Recognition of a bacterial DNA methyltransferase by a two-helix minibinder

A loop methionine, contacted by three binder residues, was the most distinctive feature of this site on a bacterial DNA methyltransferase. All structures and effects described here were computed from predicted complexes and their interfaces, and none was measured.

Target sequence, possibly a single domain: MNLPNKKYNIIYADPPWSYGFNWGNGAANNDYKTMSLDEIKQLPIQNISSENCQLYLWTTNPFLVSGEAIEVVKSWGFTPKQLLTWAKTYHNGELEMGMGYYYRNSTEHIIYAIKGKVKLLNKNTKNLHIVINPKKHSKKPDYFRDMIVRCSGDLPRIELFAREKAEGWDSWGLEV

Starting binder: NEKEKKLEKLIEHLEEMIAYVEDLLEAAKNRDDPEVKEEIFEEIKDTFKKMIKVLEAMEEVLQ

Here is the predicted structure of the unmutated complex.
């Protein structure tokens, strides 16, 4: 778990949340590594964040409404400010029907949080993002990296738990 | 006992995945767009893969 020895102004993260069930001690088919809430909170993110820094943290609806995702944001030294919502669609623009125990899920969310002072370059970008779900590769749309850079400018930036490398971004994760 | 609790949770999760697949099949049936149908069927297939993993976990618990 060695983070880069470098400071960033933008941190973009999609942690492999574990739902606490684990289906017990690994009776769960740990299809790939998930991390407990405590493990995620203990990551030394403060070592890689500049004095003025933005955090974009992906979360699912259960972790958001339980408050657990907010605990991670705070443990990493950030103040949550806003929620950015991905309204997931099929190619024709219809809302996707995802799995959910009560209501079916059509959204995932980014907690936007800051440390220090932050000024965005683009003030007319909305907090709701209607974007086709790439689905076939279980990854977040490239749209969000592009949106972050467009709104924040060419600042030192890292993607945590990255599934691929992206131009202009440092990346950290088991899959890169 | 602990085995019974673990198994019960895995069964509950499997039941939720089965219900989800049923909803997806209904969604696919109610749409004419072949690209959307394909996207829904891909999710169904992915859900079946996850269901197999749940069954494997249940087998491990029963050992």

The binder's first helix gathered Tyr20, Asp23 and Leu24 around that methionine, Met97, and ran past target Met99, Tyr101 and Trp23. Its second helix faced target Tyr90 and His91. Each variant carried mutations in the binder and was compared with the parent sequence, the best design up to that point.

1. According to the structural model, valine in place of Glu16, leucine in place of Tyr20 and isoleucine in place of Glu35 decreased binding. Tyr20 had hydrogen-bonded to the backbone of target Met97 and Met99, while the glutamates had met target Tyr101 and His91. The variant could not be placed reliably, leaving the cause uncertain.

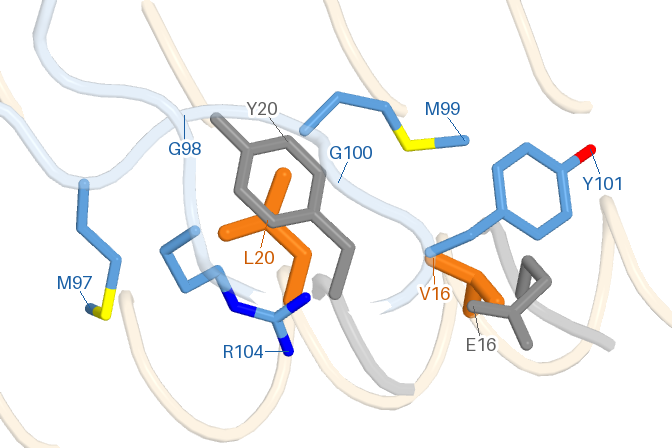
Leucine in place of Tyr20 and valine in place of Glu16 (old side chains gray, new orange), near target Met97, Tyr101 and Arg104 (blue). These views use one predicted model apiece and draw its polar contacts as dashes; only those that persist from model to model count as bonds in the text.

2. The binder with valine in place of Glu12, tyrosine in place of Asp23 and arginine in place of Glu60 was expected to bind far less avidly than the parent sequence. No dependable complex emerged. Losing Glu12's hydrogen bond to target Tyr101 and Asp23's salt bridge to target Arg104 may have contributed.

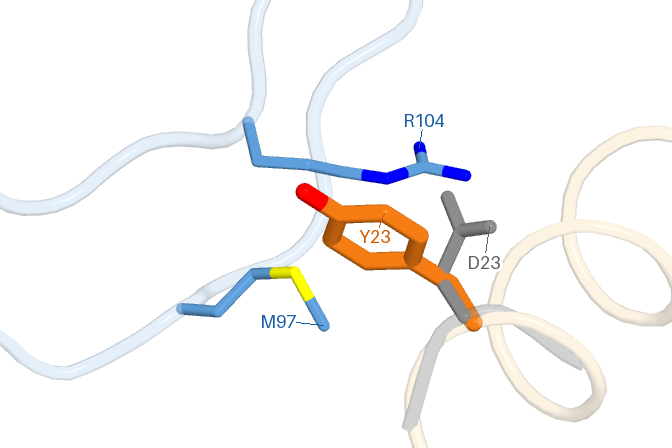
Tyrosine in place of Asp23, overlaid on the parent's pose, beside target Met97 and Arg104.

3. For predicted binding, histidine in place of Glu16, tyrosine in place of Asp23 and glycine in place of Glu43 were detrimental. The mutations removed the acidic partners of target Arg104 and Lys135, but the new geometry was too uncertain to interpret.

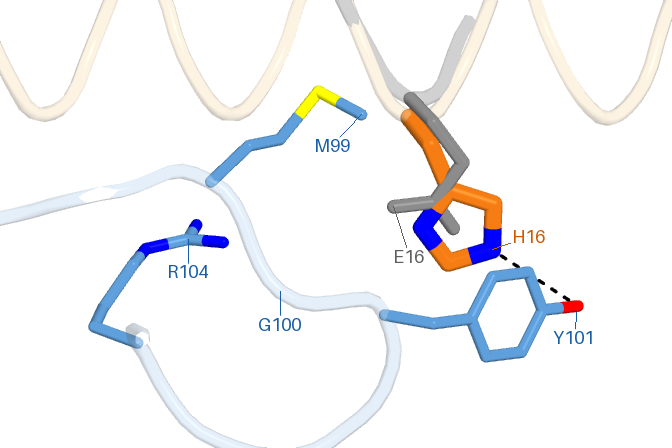
Histidine in place of Glu16, near target Met99, Tyr101 and Arg104.

4. Engineered into the parent sequence, phenylalanine in place of His13, leucine in place of Val36 and glutamine in place of Glu43 greatly tightened modelled binding. Phe13 reached target Phe21 and Met99 as well as Trp23, and Leu36 stayed against target Tyr90. Glu43 had paired with target Lys135 but lain near the like-charged Glu96. Neutral Gln43 instead rested against Glu96 and hydrogen-bonded to target Tyr90 and the Met97 backbone. Relieved repulsion and broader nonpolar contact plausibly outweighed the loss of that ion pair and of Tyr20's bond to Met99. This variant became the parent sequence.

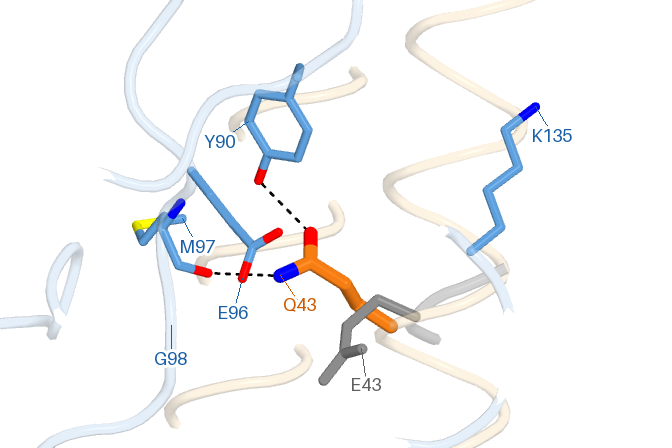
Glutamine in place of Glu43, among target Tyr90, Glu96, Met97 and Lys135.

5. Set against the parent sequence, lysine in place of Arg31, tyrosine in place of Glu39 and phenylalanine in place of Val54 gave a far worse prediction. Lys31 kept the salt bridge to target Glu94, and Phe54 still touched target Trp23. Tyr39, however, traded hydrogen bonds with target His91 for one with Glu96, against which Gln43 no longer packed, a possible source of the loss.

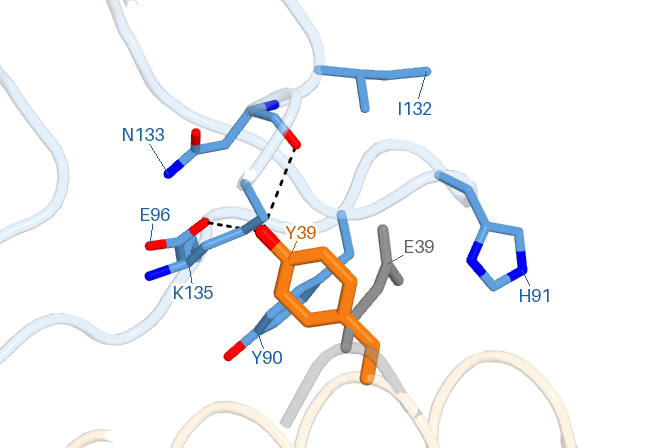
Tyrosine in place of Glu39, near target Tyr90, His91, Glu96 and Lys135.

6. In the structural model, lysine in place of Phe13, asparagine in place of Tyr20 and methionine in place of Leu36 sharply decreased binding. No trustworthy arrangement was found. Removing two aromatic rings from target Met99 was a plausible cause.

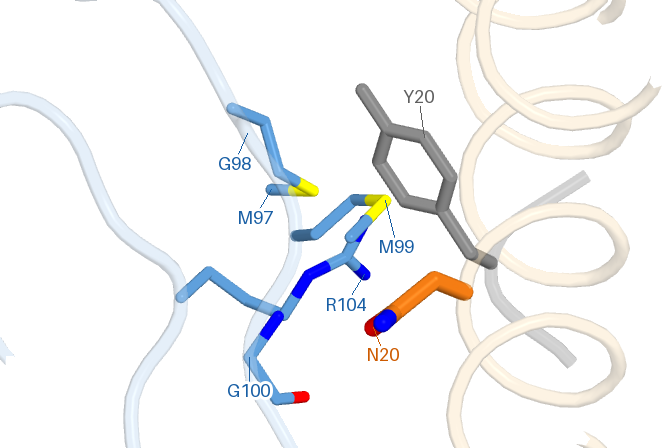
Asparagine in place of Tyr20, near target Met97, Met99 and Arg104.

7. With glutamine in place of Asn30, glutamine in place of Glu39 and asparagine in place of Gln43, the binder was expected to bind less avidly. Position 30 stayed free of steady contacts, and Gln39 bonded to the backbone of target His91 but no longer to its side chain. Asn43 bonded to target Tyr90 and Glu96 but seemed too short to reach the Met97 backbone, and the binder shifted.

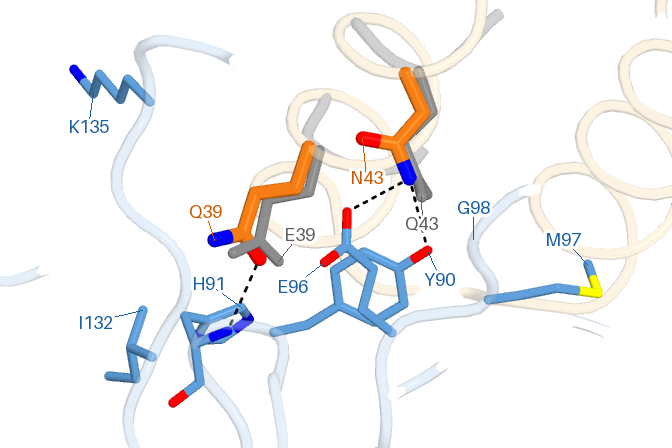
Asparagine in place of Gln43 and glutamine in place of Glu39, near target Tyr90, His91 and Glu96.

8. For computed binding, threonine in place of Glu35, methionine in place of Leu36 and methionine in place of Ile40 were roughly neutral. Thr35 still lay against target His91 and both methionines against Tyr90, with Met36 also reaching target Glu94. Tyr90 apparently accepted different aliphatic neighbours. The parent sequence was retained.

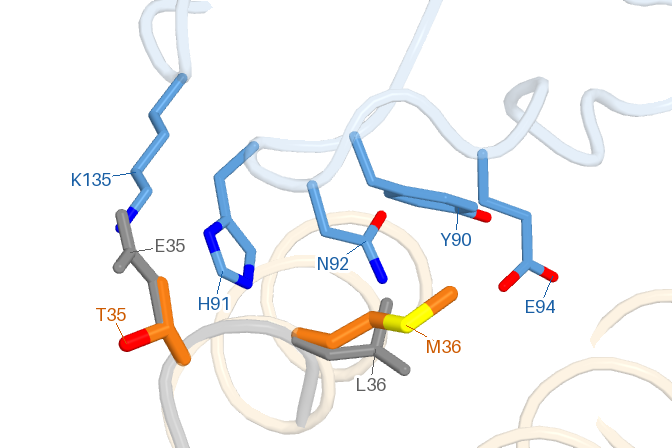
Methionine in place of Leu36 and threonine in place of Glu35, near target Tyr90, His91 and Glu94.

9. Introduced together, asparagine in place of Tyr20, tryptophan in place of Ile40 and asparagine in place of Ala57 greatly loosened predicted binding. Asn20 hydrogen-bonded to target Arg104 and the Gly100 backbone, Trp40 bonded to target Tyr90, and Asn57 met target Trp23. Yet positions 20 and 23 both let go of target Met97, suggesting that new polar bonds could not replace the ring's fit.

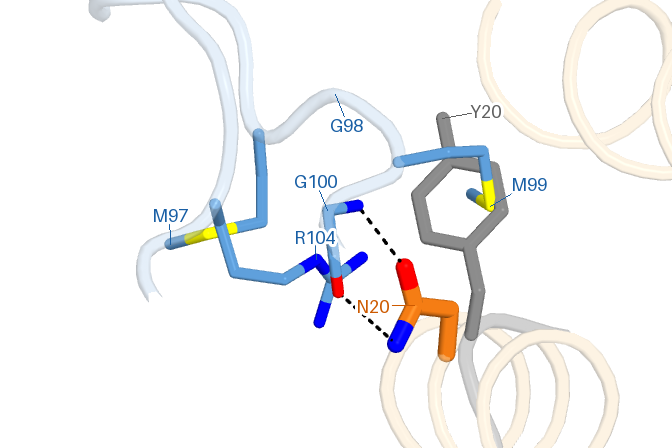
Asparagine in place of Tyr20, beside target Met97, Gly100 and Arg104.

10. Compared with the parent sequence, alanine in place of Met17, lysine in place of Ala27 and isoleucine in place of Glu35 gave better predicted binding. Ala27 had only grazed target Met97, whereas Lys27 lay along Tyr90 and Met97 and formed a salt bridge with target Glu94. Tyr20 also settled against Met97, and Ile35 kept the contact with target His91. These gains probably offset Ala17's reduced contact with target Met99. All three mutations were carried forward.

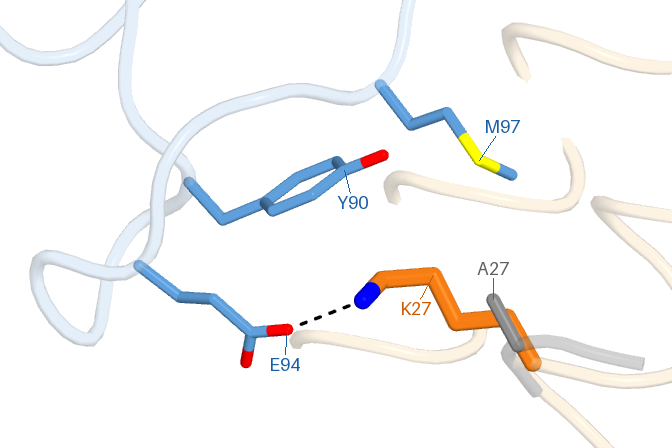
Lysine in place of Ala27, beside target Tyr90, Glu94 and Met97.

11. According to the model, tyrosine in place of Leu24, aspartate in place of Glu42 and aspartate in place of Lys50 strongly decreased binding. The aspartates only brushed the target. Where Leu24 had packed against target Met97, Tyr24 bonded to its backbone, and the binder moved. Tyr20 gained a backbone bond to target Gly100 but lost Met97 and Gly98, as though displaced by the second ring.

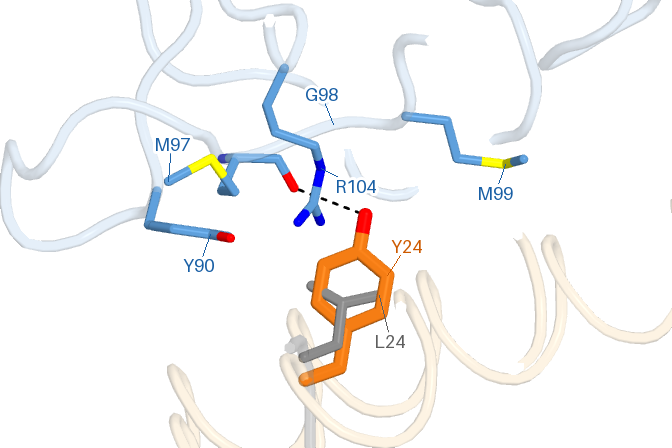
Tyrosine in place of Leu24, near target Tyr90, Met97 and Gly98.

12. The binder with arginine in place of Lys27, glycine in place of Gln43 and tryptophan in place of Ala57 was predicted to bind less avidly. Arg27 preserved lysine's contacts and added a backbone bond to target Leu95, while Trp57 extended from target Trp23 to Phe21. The likelier liability was Gly43, which gave up glutamine's hydrogen bonds and put a poor helix former in the second helix.

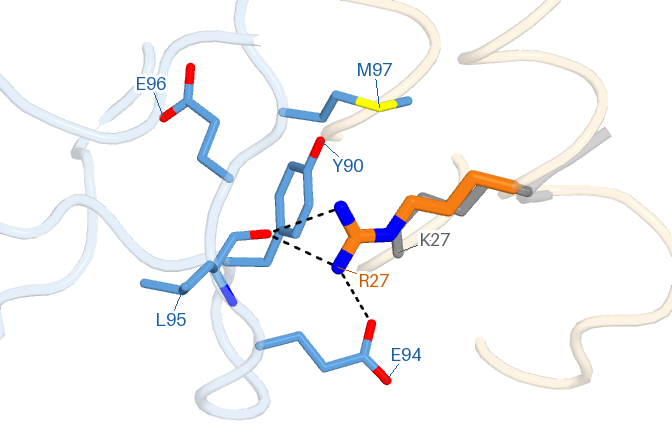
Arginine in place of Lys27, near target Tyr90, Glu94, Leu95 and Met97.

13. For modelled binding, glutamate in place of Lys27, glutamate in place of Gln43 and aspartate in place of Lys49 were detrimental. Position 49 made no lasting contact. Glu27 now faced target Glu94, and Glu43 faced target Glu96, so repulsion and lost bonds probably outweighed a restored salt bridge to target Lys135.

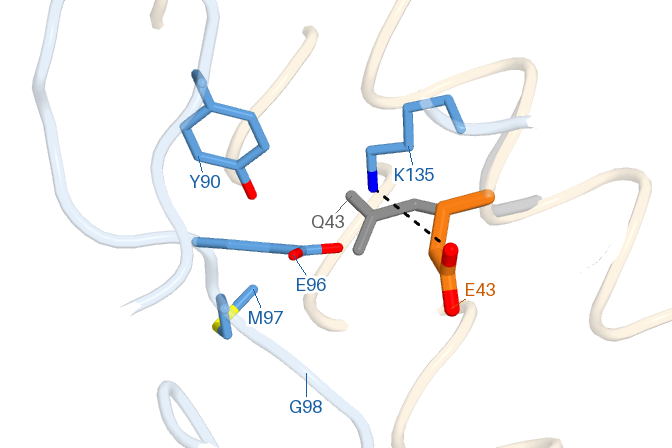
Glutamate in place of Gln43, near target Tyr90, Glu96 and Lys135.

14. Built into the parent sequence, glutamate in place of Lys9, leucine in place of Glu39 and phenylalanine in place of Ala57 loosened computed binding. Position 9 lost target Phe21, and Phe57 only skimmed target Trp23. Leu39 kept target Tyr90 but, lacking a polar group, gave up the His91 backbone bond, along with contact to Lys135. Any of these losses could have mattered.

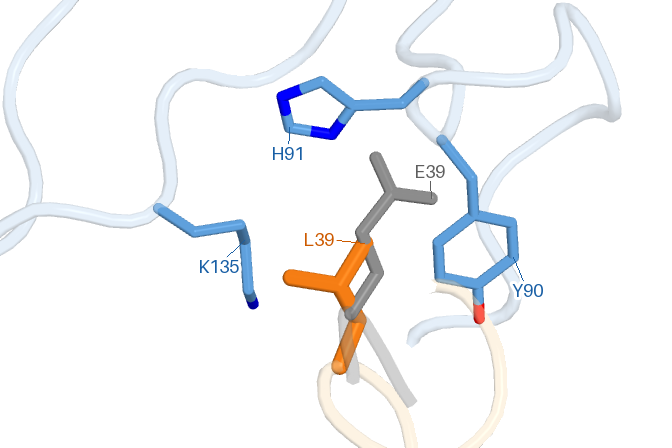
Leucine in place of Glu39, beside target Tyr90, His91 and Lys135.

15. Relative to the parent sequence, methionine in place of Leu10, tyrosine in place of Phe13 and phenylalanine in place of Tyr20 gave about equivalent predicted binding. Met10 kept target Trp23, and Tyr13 kept target Met99 though not Phe21. Phe20 lost the backbone hydrogen bond but still covered target Met97, Gly98, Met99 and Arg104, implying that the ring mattered more than its hydroxyl. The mutations were not kept.

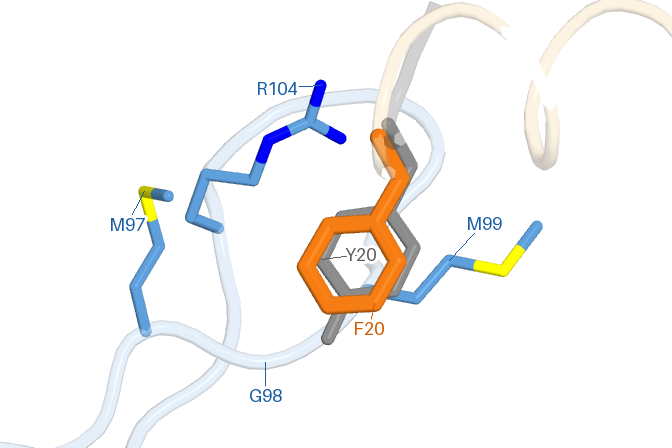
Phenylalanine in place of Tyr20, near target Met97, Gly98, Met99 and Arg104.

16. In the model, glutamine in place of Lys9, histidine in place of Tyr20 and isoleucine in place of Leu36 greatly decreased binding. Gln9 and Ile36 retained target Phe21 and Tyr90, respectively. His20 bonded to target Arg104, but it, Asp23 and Leu24 all lost their hold on target Met97. A smaller, more polar ring seemed a poor match for this loop.

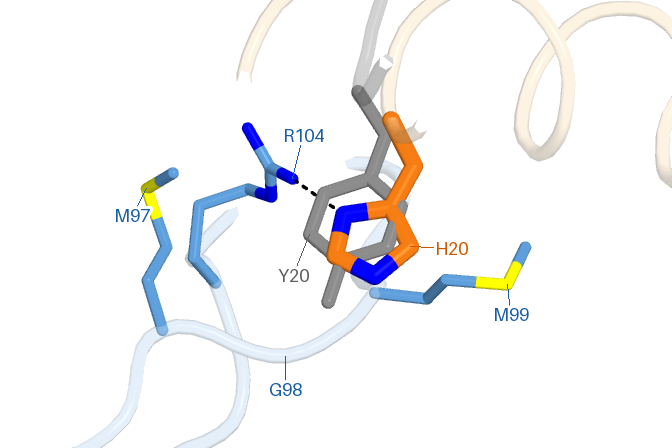
Histidine in place of Tyr20, near target Met97, Met99 and Arg104.

17. With serine in place of Tyr20, asparagine in place of Arg31 and serine in place of Gln43, the binder was expected to bind far less avidly. Ser20 scarcely reached the target, Asn31 in the binder's loop lost the salt bridge to target Glu94, and Ser43 bonded only to target Lys135. The binder shifted and shed packing against target Met97 and Tyr90, presumably because the short side chains left the interface underfilled.

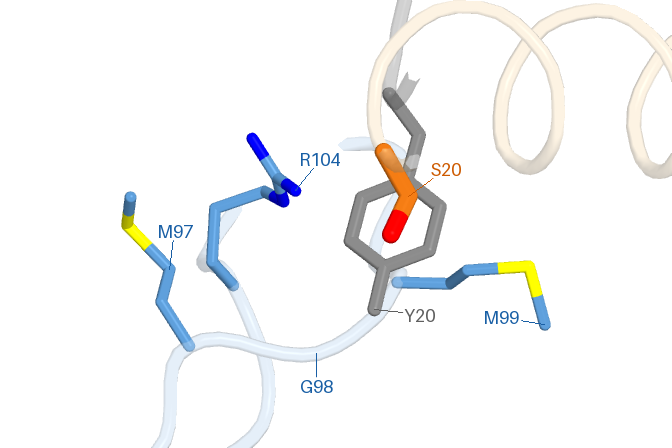
Serine in place of Tyr20, near target Gly98, Met99 and Arg104.

18. For predicted binding, isoleucine in place of Tyr20, tyrosine in place of Lys27 and tryptophan in place of Gln43 were severely detrimental. All three original residues had engaged target Met97, but without a credible model of the new complex their effects could not be traced.

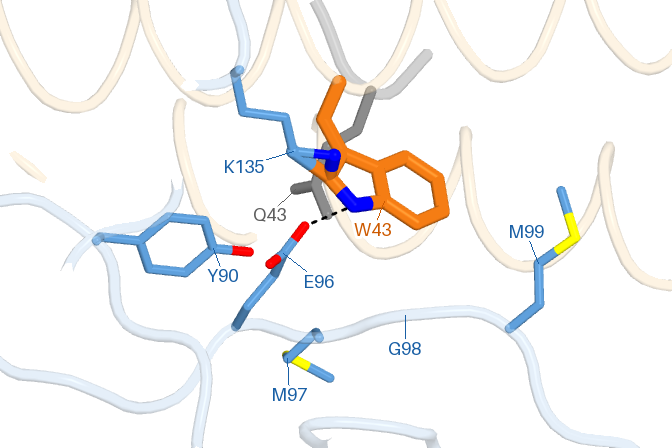
Tryptophan in place of Gln43, near target Tyr90, Glu96 and Met97.

19. Engineered into the parent sequence, methionine in place of Lys6, lysine in place of Leu36 and methionine in place of Glu38 greatly loosened modelled binding. Lys6 had rested on target Trp23 and Leu36 on target Tyr90, while Glu38 had no stable partner. A charge at the nonpolar position 36 may have been costly, although the variant's placement remained unresolved.

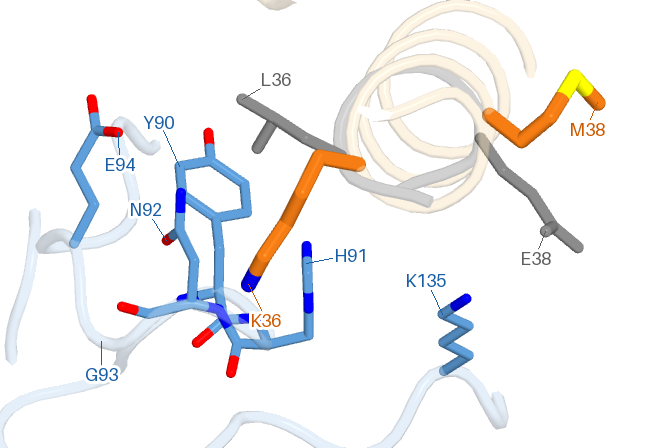
Lysine in place of Leu36 and methionine in place of Glu38, overlaid on the parent's pose, near target Tyr90, His91 and Asn92.

The best design was variant 10, which combined Phe13, Ala17, Lys27, Ile35, Leu36 and Gln43. Its interface was confidently modelled, and it was predicted to bind far better than the starting binder.

Final sequence: NEKEKKLEKLIEFLEEAIAYVEDLLEKAKNRDDPILKEEIFEQIKDTFKKMIKVLEAMEEVLQ

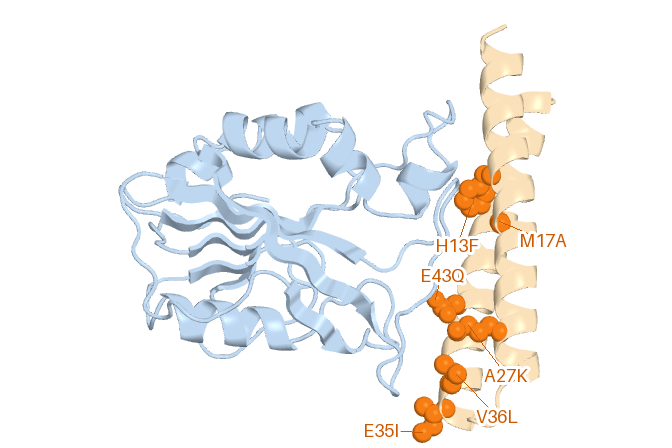
The final complex, with the target pale blue, the binder pale orange and side chains that differ from the start as orange spheres.

The predictions favored a binder that enclosed target Met97 and Tyr90 between its helices, although individual roles were inferred from mutations made in groups. On the first helix they favored tyrosine or phenylalanine at position 20, supported by Leu24 and by Asp23 opposite target Arg104, with a similar ring at position 13 against target Met99. Long basic side chains at positions 27 and 31 suited target Glu94. On the second helix they favored glutamine at 43 to link Tyr90 with the Met97 backbone, glutamate at 39 for target His91, and aliphatic residues at 36 and 40 against Tyr90, while position 35 was permissive. They disfavored small, aliphatic or histidine side chains at 20, tyrosine at 24, shorter or much bulkier residues at 43, and acids facing target Glu94 and Glu96.